Designing a nanobody against a plasmid stabilization protein

A tyrosine on a helix was the landmark of this site on the plasmid stabilization protein from Bacillota. The binder was a nanobody of 123 residues. Nothing was tested at the bench: all structures and effects on binding were computed.

Target: MKYSVIRTDKFNDQLTDIILYINATFSKKEAIEYLDFLEIQINNLSEFLYIGVVPSYQPIAKQGYRALVCKQNIIFYKVNEEKKEIVLHIIVSSKKNYLYMI

Starting binder: QVQLQESGGGLVQPGGSLRLSCAASGDISDINNVGWYRQAPGHQRELVAVKDNVGIEDYTESVKGRFTISRDNARKMVYLQMNSLKPEDTAVYYCNALRVVFGPVSPSKNNYWGQGTQVTVSS

Predicted complex (target, then binder):
């Protein structure tokens, strides 16, 4: 059974920044390729809700976040079993102080 | 740094049961997710079952209610109990362990795979 995928405004803003960075730093082709890769990862997540990990950083884990590592970026998401939804809350670069951004 | 070895595969009649075992070469208490995948000839490897380090389990739809994943960190073992086996369950079954460490600079992600064990369900 597939859950619905909900993307927060913050997630969408952060994803846009990541894609624009890739496009500016590398190429439009690489930006499109990463977006395609990411959509595949999100689709897999909608089928296998708990394939992301429980983060070892306890304040994040206690809020119910799970983390999916997507190459250089991390998606932090929650599973809402009541509404049968996966909520993608943020996507951040693994090379930044990502703990501050949560 | 973790090596995985599957055992317990074999030939079984439809409706039968098998228990797959996966022995780890090292401590698995810090492994985030353990899982079983399978691959039939001409198909891509597919996820069968996953269990995280807090006890949440998930299964592909075709095996729900028939298969049970378990892990025993003290014995360094992962298991797959397979009941009510069907010919469509015929595949090579692979044990998987996923370790993700959230470091101050970047996370590290390590997938560890066994070499597989054949399960054949035929009359």
């Amino acid at each position: 059974m597939k859950y619905s995928v909900i993307r927060t405004d913050k997630f969408n803003d952060q994803l846009t920044d990541i894609i624009l960075y890739i496009n500016a730093t590398f190429s439009k082709k690489e930006a499109i390729e990463y977006l395609d890769f990411l959509e595949i990862q999100i689709n897999n997540l909608s089928e296998f809700l708990y394939i992301g990990v429980v983060p070892s950083y306890q304040p994040i884990a206690k809020q119910g976040y799970r983390a999916l590592v997507c190459k250089q970026n991390i998606i932090f998401y929650k599973v809402n079993e009541e509404k049968k939804e996966i909520v993608l809350h943020i996507i951040v670069s693994s090379k930044k102080n990502y703990l501050y951004m949560i | 740094q973790v090596q995985l070895q599957e055992s317990g595969g074999g030939l079984v009649q439809p409706g039968g049961s098998l228990r797959l075992s996966c022995a780890a070469s090292g401590d698995i208490s810090d492994i985030n997710n353990v899982g079983w995948y399978r691959q039939a000839p001409g198909h891509q490897r597919e996820l069968v079952a996953v269990k995280d380090n807090v006890g949440i389990e998930d299964y592909t739809e075709s095996v729900k209610g028939r298969f049970t994943i378990s892990r025993d960190n003290a014995r360094k073992m992962v298991y797959l109990q397979m009941n009510s086996l069907k010919p469509e369950d015929t595949a090579v079954y692979y044990c998987n362990a996923l370790r993700v460490v959230f470091g101050p600079v970047s996370p590290s992600k390590n997938n560890y795979w066994g070499q597989g064990t054949q399960v054949t369900v035929s009359s």

That tyrosine was target Y98. Numbering ran sequentially along each chain, without an antibody scheme. Each trial made a swap in the baseline, the best design so far, beginning with a binder that the model could not place reliably on the target.

1. N32M changed a binder CDR1 residue whose contacts were still unknown. Carrying it, the binder was predicted to bind less well than the baseline. Its position remained uncertain, so contacts offered no explanation.

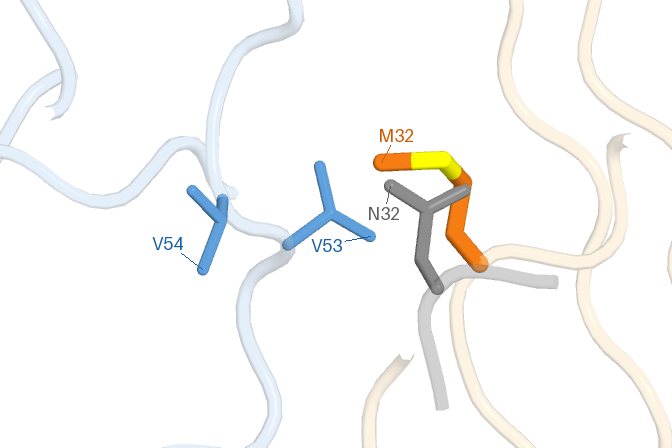
Binder N32M near target V53 and V54, with the old side chain gray, the new one orange and target residues blue. Dashes in these pictures mark polar contacts in a single prediction; the description keeps to bonds found in a majority of the models.

2. F102H replaced a phenylalanine in binder CDR3, also without established partners. The variant underperformed the baseline in the prediction. No reliable arrangement emerged, though a smaller, more polar ring may have offered less hydrophobic surface.

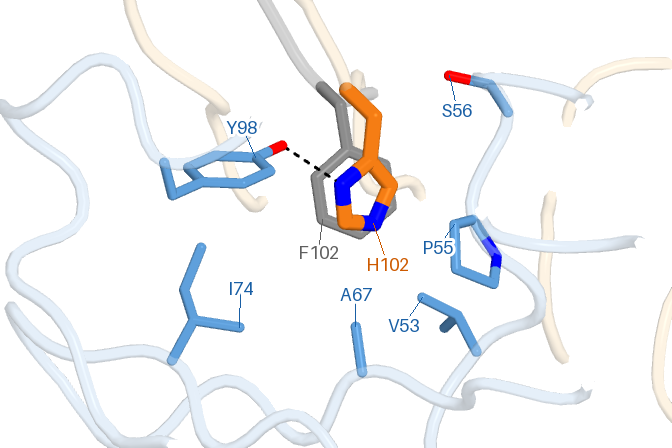
Binder F102H with target V53, P55, A67, I74 and Y98.

3. V105T put a hydroxyl in place of a methyl in binder CDR3, where contacts were undefined. The computed effect on binding was negligible. The complex stayed unresolved, and valine was retained.

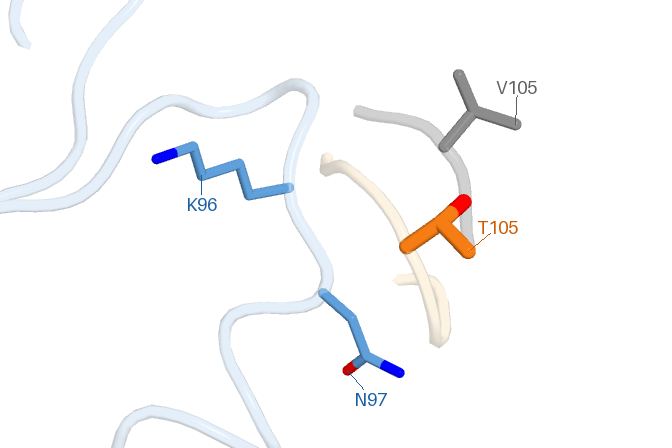
Binder V105T beside target K96 and N97.

4. N53S shortened a binder CDR2 residue with no known contacts. According to the prediction, this variant bound better than the baseline, which it replaced. The binder now had a credible position, with S53 grazing target V54. So light a touch suggested that serine helped mainly by taking less room.

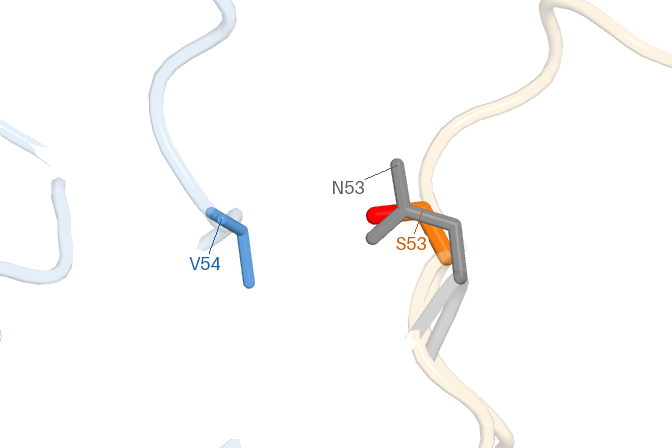
Binder N53S beside target V54.

5. K109R exchanged the binder CDR3 lysine that rested against target V69. With arginine, predicted binding was impaired, and the placement became uncertain. The charge was unchanged, so the broader guanidinium tip may have fitted poorly.

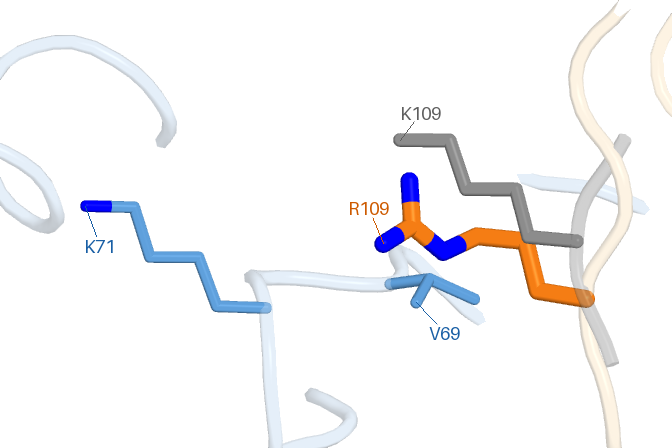
Binder K109R with target V69 and K71.

6. G103R added a long, charged side chain to a binder CDR3 glycine whose backbone hydrogen-bonded to target Y98. The variant fell behind the baseline in modelled binding and had no dependable placement. The loop may have needed glycine's compactness or backbone freedom.

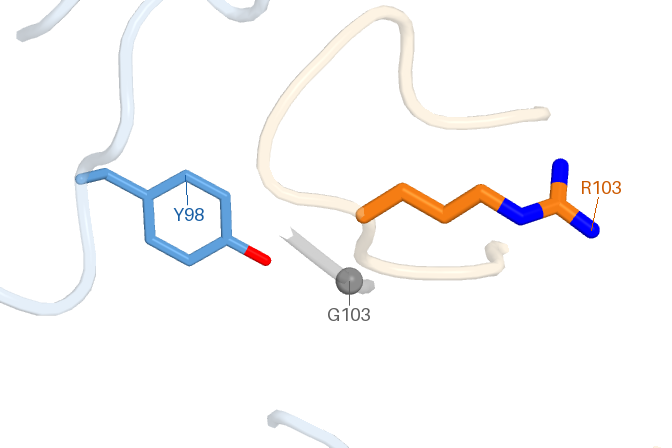
Binder G103R beside target Y98.

7. S53K lengthened the binder serine that brushed target V54. The predicted effect on binding was strongly unfavorable, and the model could no longer settle on a complex. Together with serine's advantage over asparagine, this suggested limited room at this position.

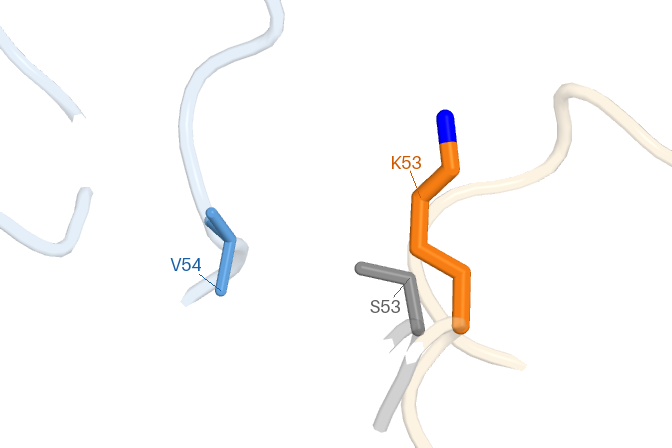
Binder S53K beside target V54.

8. N32D put a negative charge on the binder residue that now lay against target V53. This variant was predicted to bind far worse than the baseline, with no trustworthy arrangement. Charge beside a hydrophobic valine was plausibly costly, but methionine had also lost, so asparagine's size and neutral amide may both have mattered.

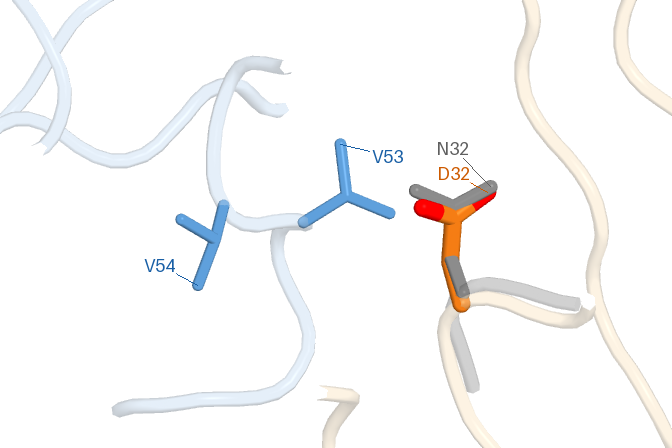
Binder N32D with target V53 and V54.

9. G103S placed a small side chain at the binder's backbone hydrogen bond to target Y98. Carrying it, the binder had weaker computed binding and could not be positioned reliably. Arginine's bulk and charge thus seemed an incomplete explanation for the earlier loss.

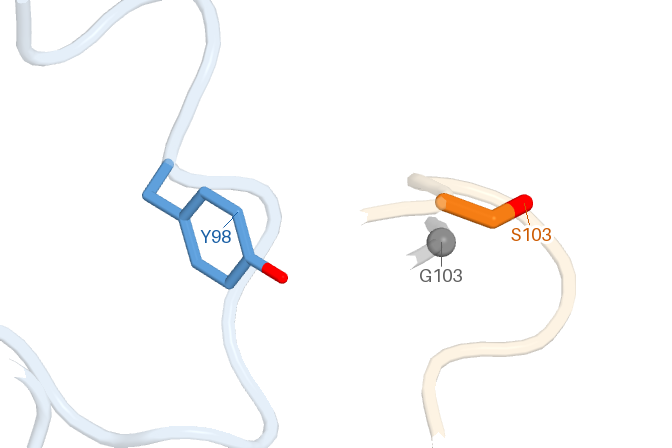
Binder G103S beside target Y98.

10. L98F made an aromatic ring of the binder CDR3 leucine that leaned on target V53. The variant underperformed the baseline by a wide predicted margin, and its placement was lost. The larger, rigid ring probably could not fit where branched leucine had.

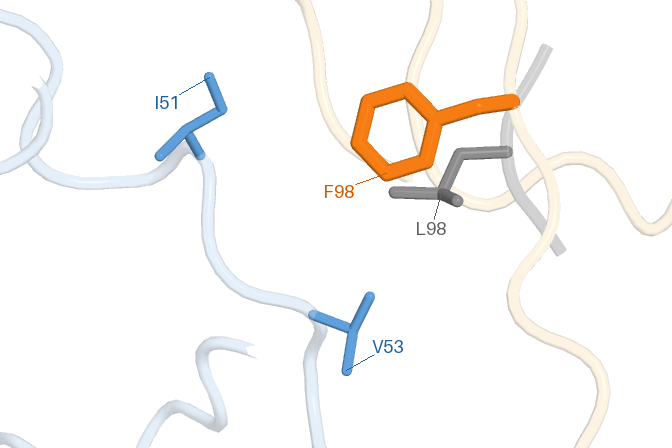
Binder L98F with target I51 and V53.

11. I56K introduced a positive charge in binder CDR2, where isoleucine lay against target Y50. The predicted effect on binding was strongly favorable, and this became the baseline. K56 kept the Y50 contact and formed a salt bridge with target E81, while binder N33 and D58 gained hydrogen bonds to the Y50 backbone. Lysine probably suited the spot because its hydrocarbon stem could cover the ring while its amine reached the acid.

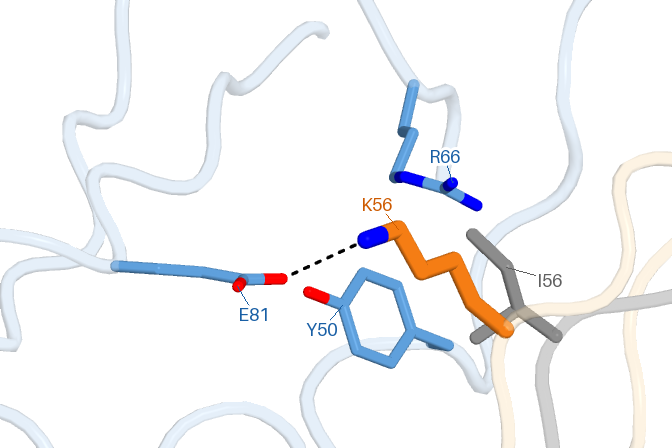
Binder I56K with target Y50, R66 and E81.

12. S106E replaced a binder CDR3 serine that hydrogen-bonded to the backbone of target S94. The model had it binding about as well as the baseline, so serine stayed. Glutamate gave up that bond and lay against target K95 without a salt bridge, apparently an even trade.

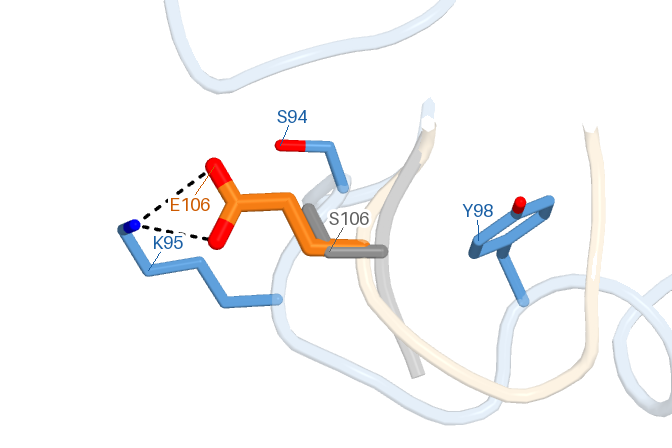
Binder S106E with target S94, K95 and Y98.

13. L98Q made the binder's leucine against target V53 polar. With this swap, predicted binding was impaired. Glutamine only skimmed V53, and taken with the phenylalanine result, this implied a need for both leucine's shape and its hydrophobicity.

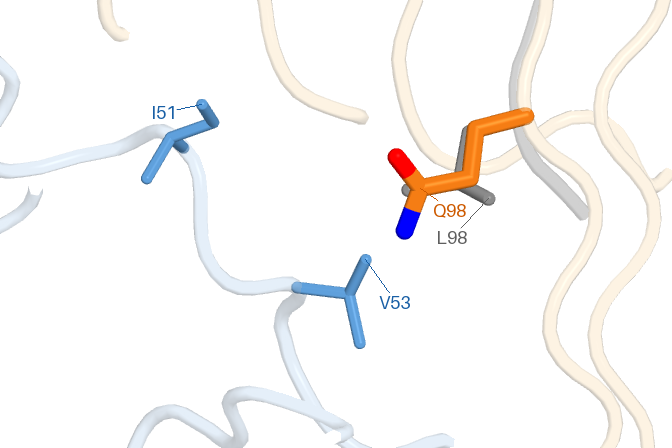
Binder L98Q with target I51 and V53.

14. P107K replaced the binder CDR3 proline nestled against target I74, S94 and Y98. The variant performed like the baseline in the prediction and was not kept. Lysine found no lasting partner, but binder S106 gained a backbone hydrogen bond to target Y98, perhaps offsetting the lost packing.

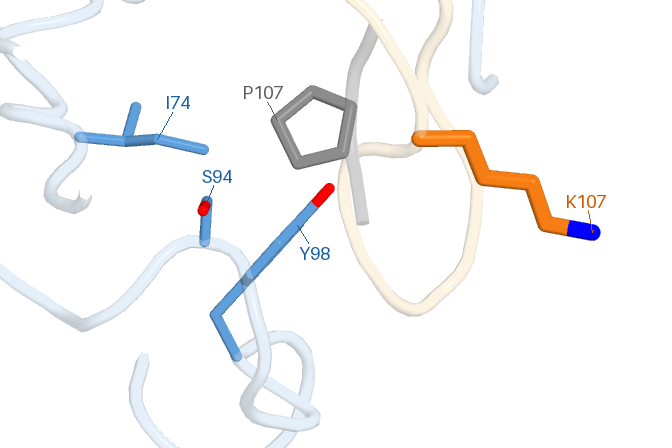
Binder P107K with target I74, S94 and Y98.

15. P107V put a branched side chain in place of the same proline, next to target I74, S94 and Y98. The computed effect on binding was favorable, making this the baseline. Valine kept the I74 and Y98 contacts and added a hydrogen bond between its backbone and that of target S94. Binder V100 also reached target V69, and binder F102 reached target F76. Valine likely succeeded by offering a backbone NH, which proline lacks, while preserving the packing that lysine had lost.

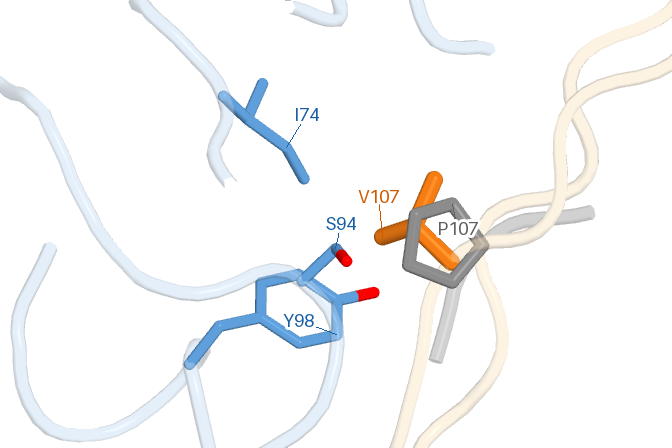
Binder P107V with target I74, S94 and Y98.

16. F102W enlarged the binder ring that sat among target V53, P55, Y57, I60, A67, F76 and Y98. Predicted binding was essentially no different from the baseline, and phenylalanine stayed. Tryptophan lost V53 and I60 but held the rest, suggesting that the pocket tolerated a larger ring without rewarding it.

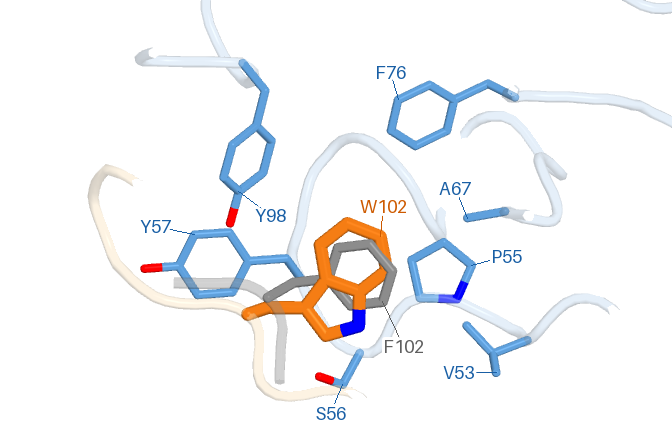
Binder F102W with target V53, P55, Y57, A67, F76 and Y98.

17. G103L tried a hydrophobic side chain on the binder glycine bonded through its backbone to target Y98. Carrying it, the binder was expected to bind less well than the baseline. The hydrogen bond survived, so contacts did not explain the loss. Charged, polar and hydrophobic replacements had all lost, consistent with a loop shape that favored glycine.

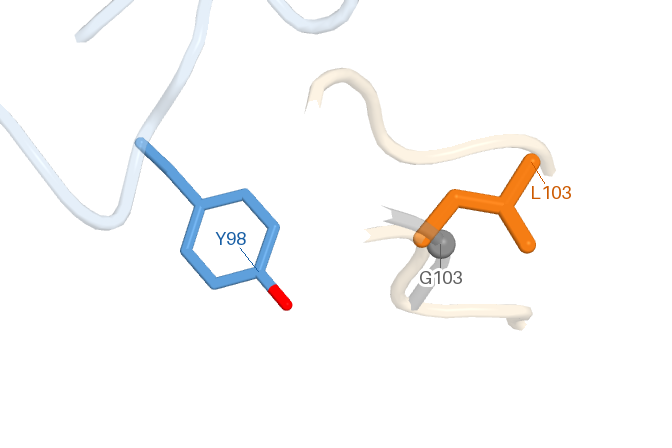
Binder G103L beside target Y98.

The best design came from trial 15 and carried N53S, I56K and P107V. It was predicted to bind far better than the starting binder, through a confidently modelled interface.

Final binder: QVQLQESGGGLVQPGGSLRLSCAASGDISDINNVGWYRQAPGHQRELVAVKDSVGKEDYTESVKGRFTISRDNARKMVYLQMNSLKPEDTAVYYCNALRVVFGPVSVSKNNYWGQGTQVTVSS

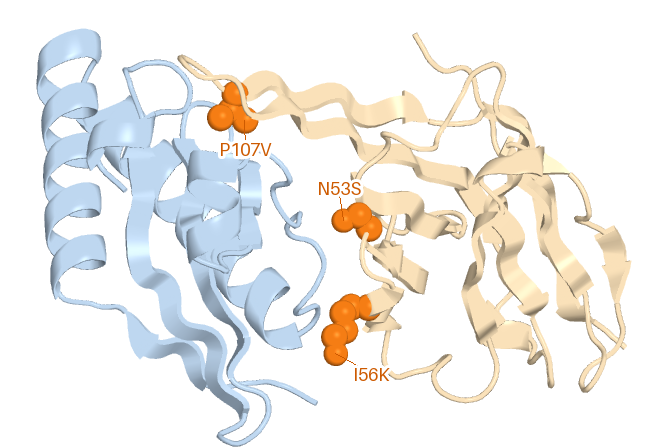
The final complex, with the target pale blue, the binder pale orange and the side chains that differ from the start as orange spheres.

Overall, the predictions favored a hydrophobic center in CDR3. Binder F102 filled the pocket lined by target P55, Y57, F76, Y98 and their neighbors, where tryptophan also served. Target V53 was best met by binder L98 and neutral N32, with binder V100 bridging to target V69, against which binder K109 also rested. Near target Y98, the model preferred glycine at binder 103, and at binder 107 a compact hydrophobic residue able to hydrogen-bond to the target S94 backbone.

Around target Y50, the predictions favored polar anchoring. Lysine at binder 56, pairing with target E81, gave the largest gain, and a small serine suited binder 53. In the final model, binder N33 and D58 hydrogen-bonded to the target backbone around Y50, binder D52 paired with target R66, and binder framework residues L47 and T60 covered target F48, although none of these binder positions was varied.

The swaps to avoid, by these predictions, were larger residues at binder 53, methionine or aspartate at 32, phenylalanine or glutamine at 98, histidine at 102, arginine at 109, and every side chain tried at 103.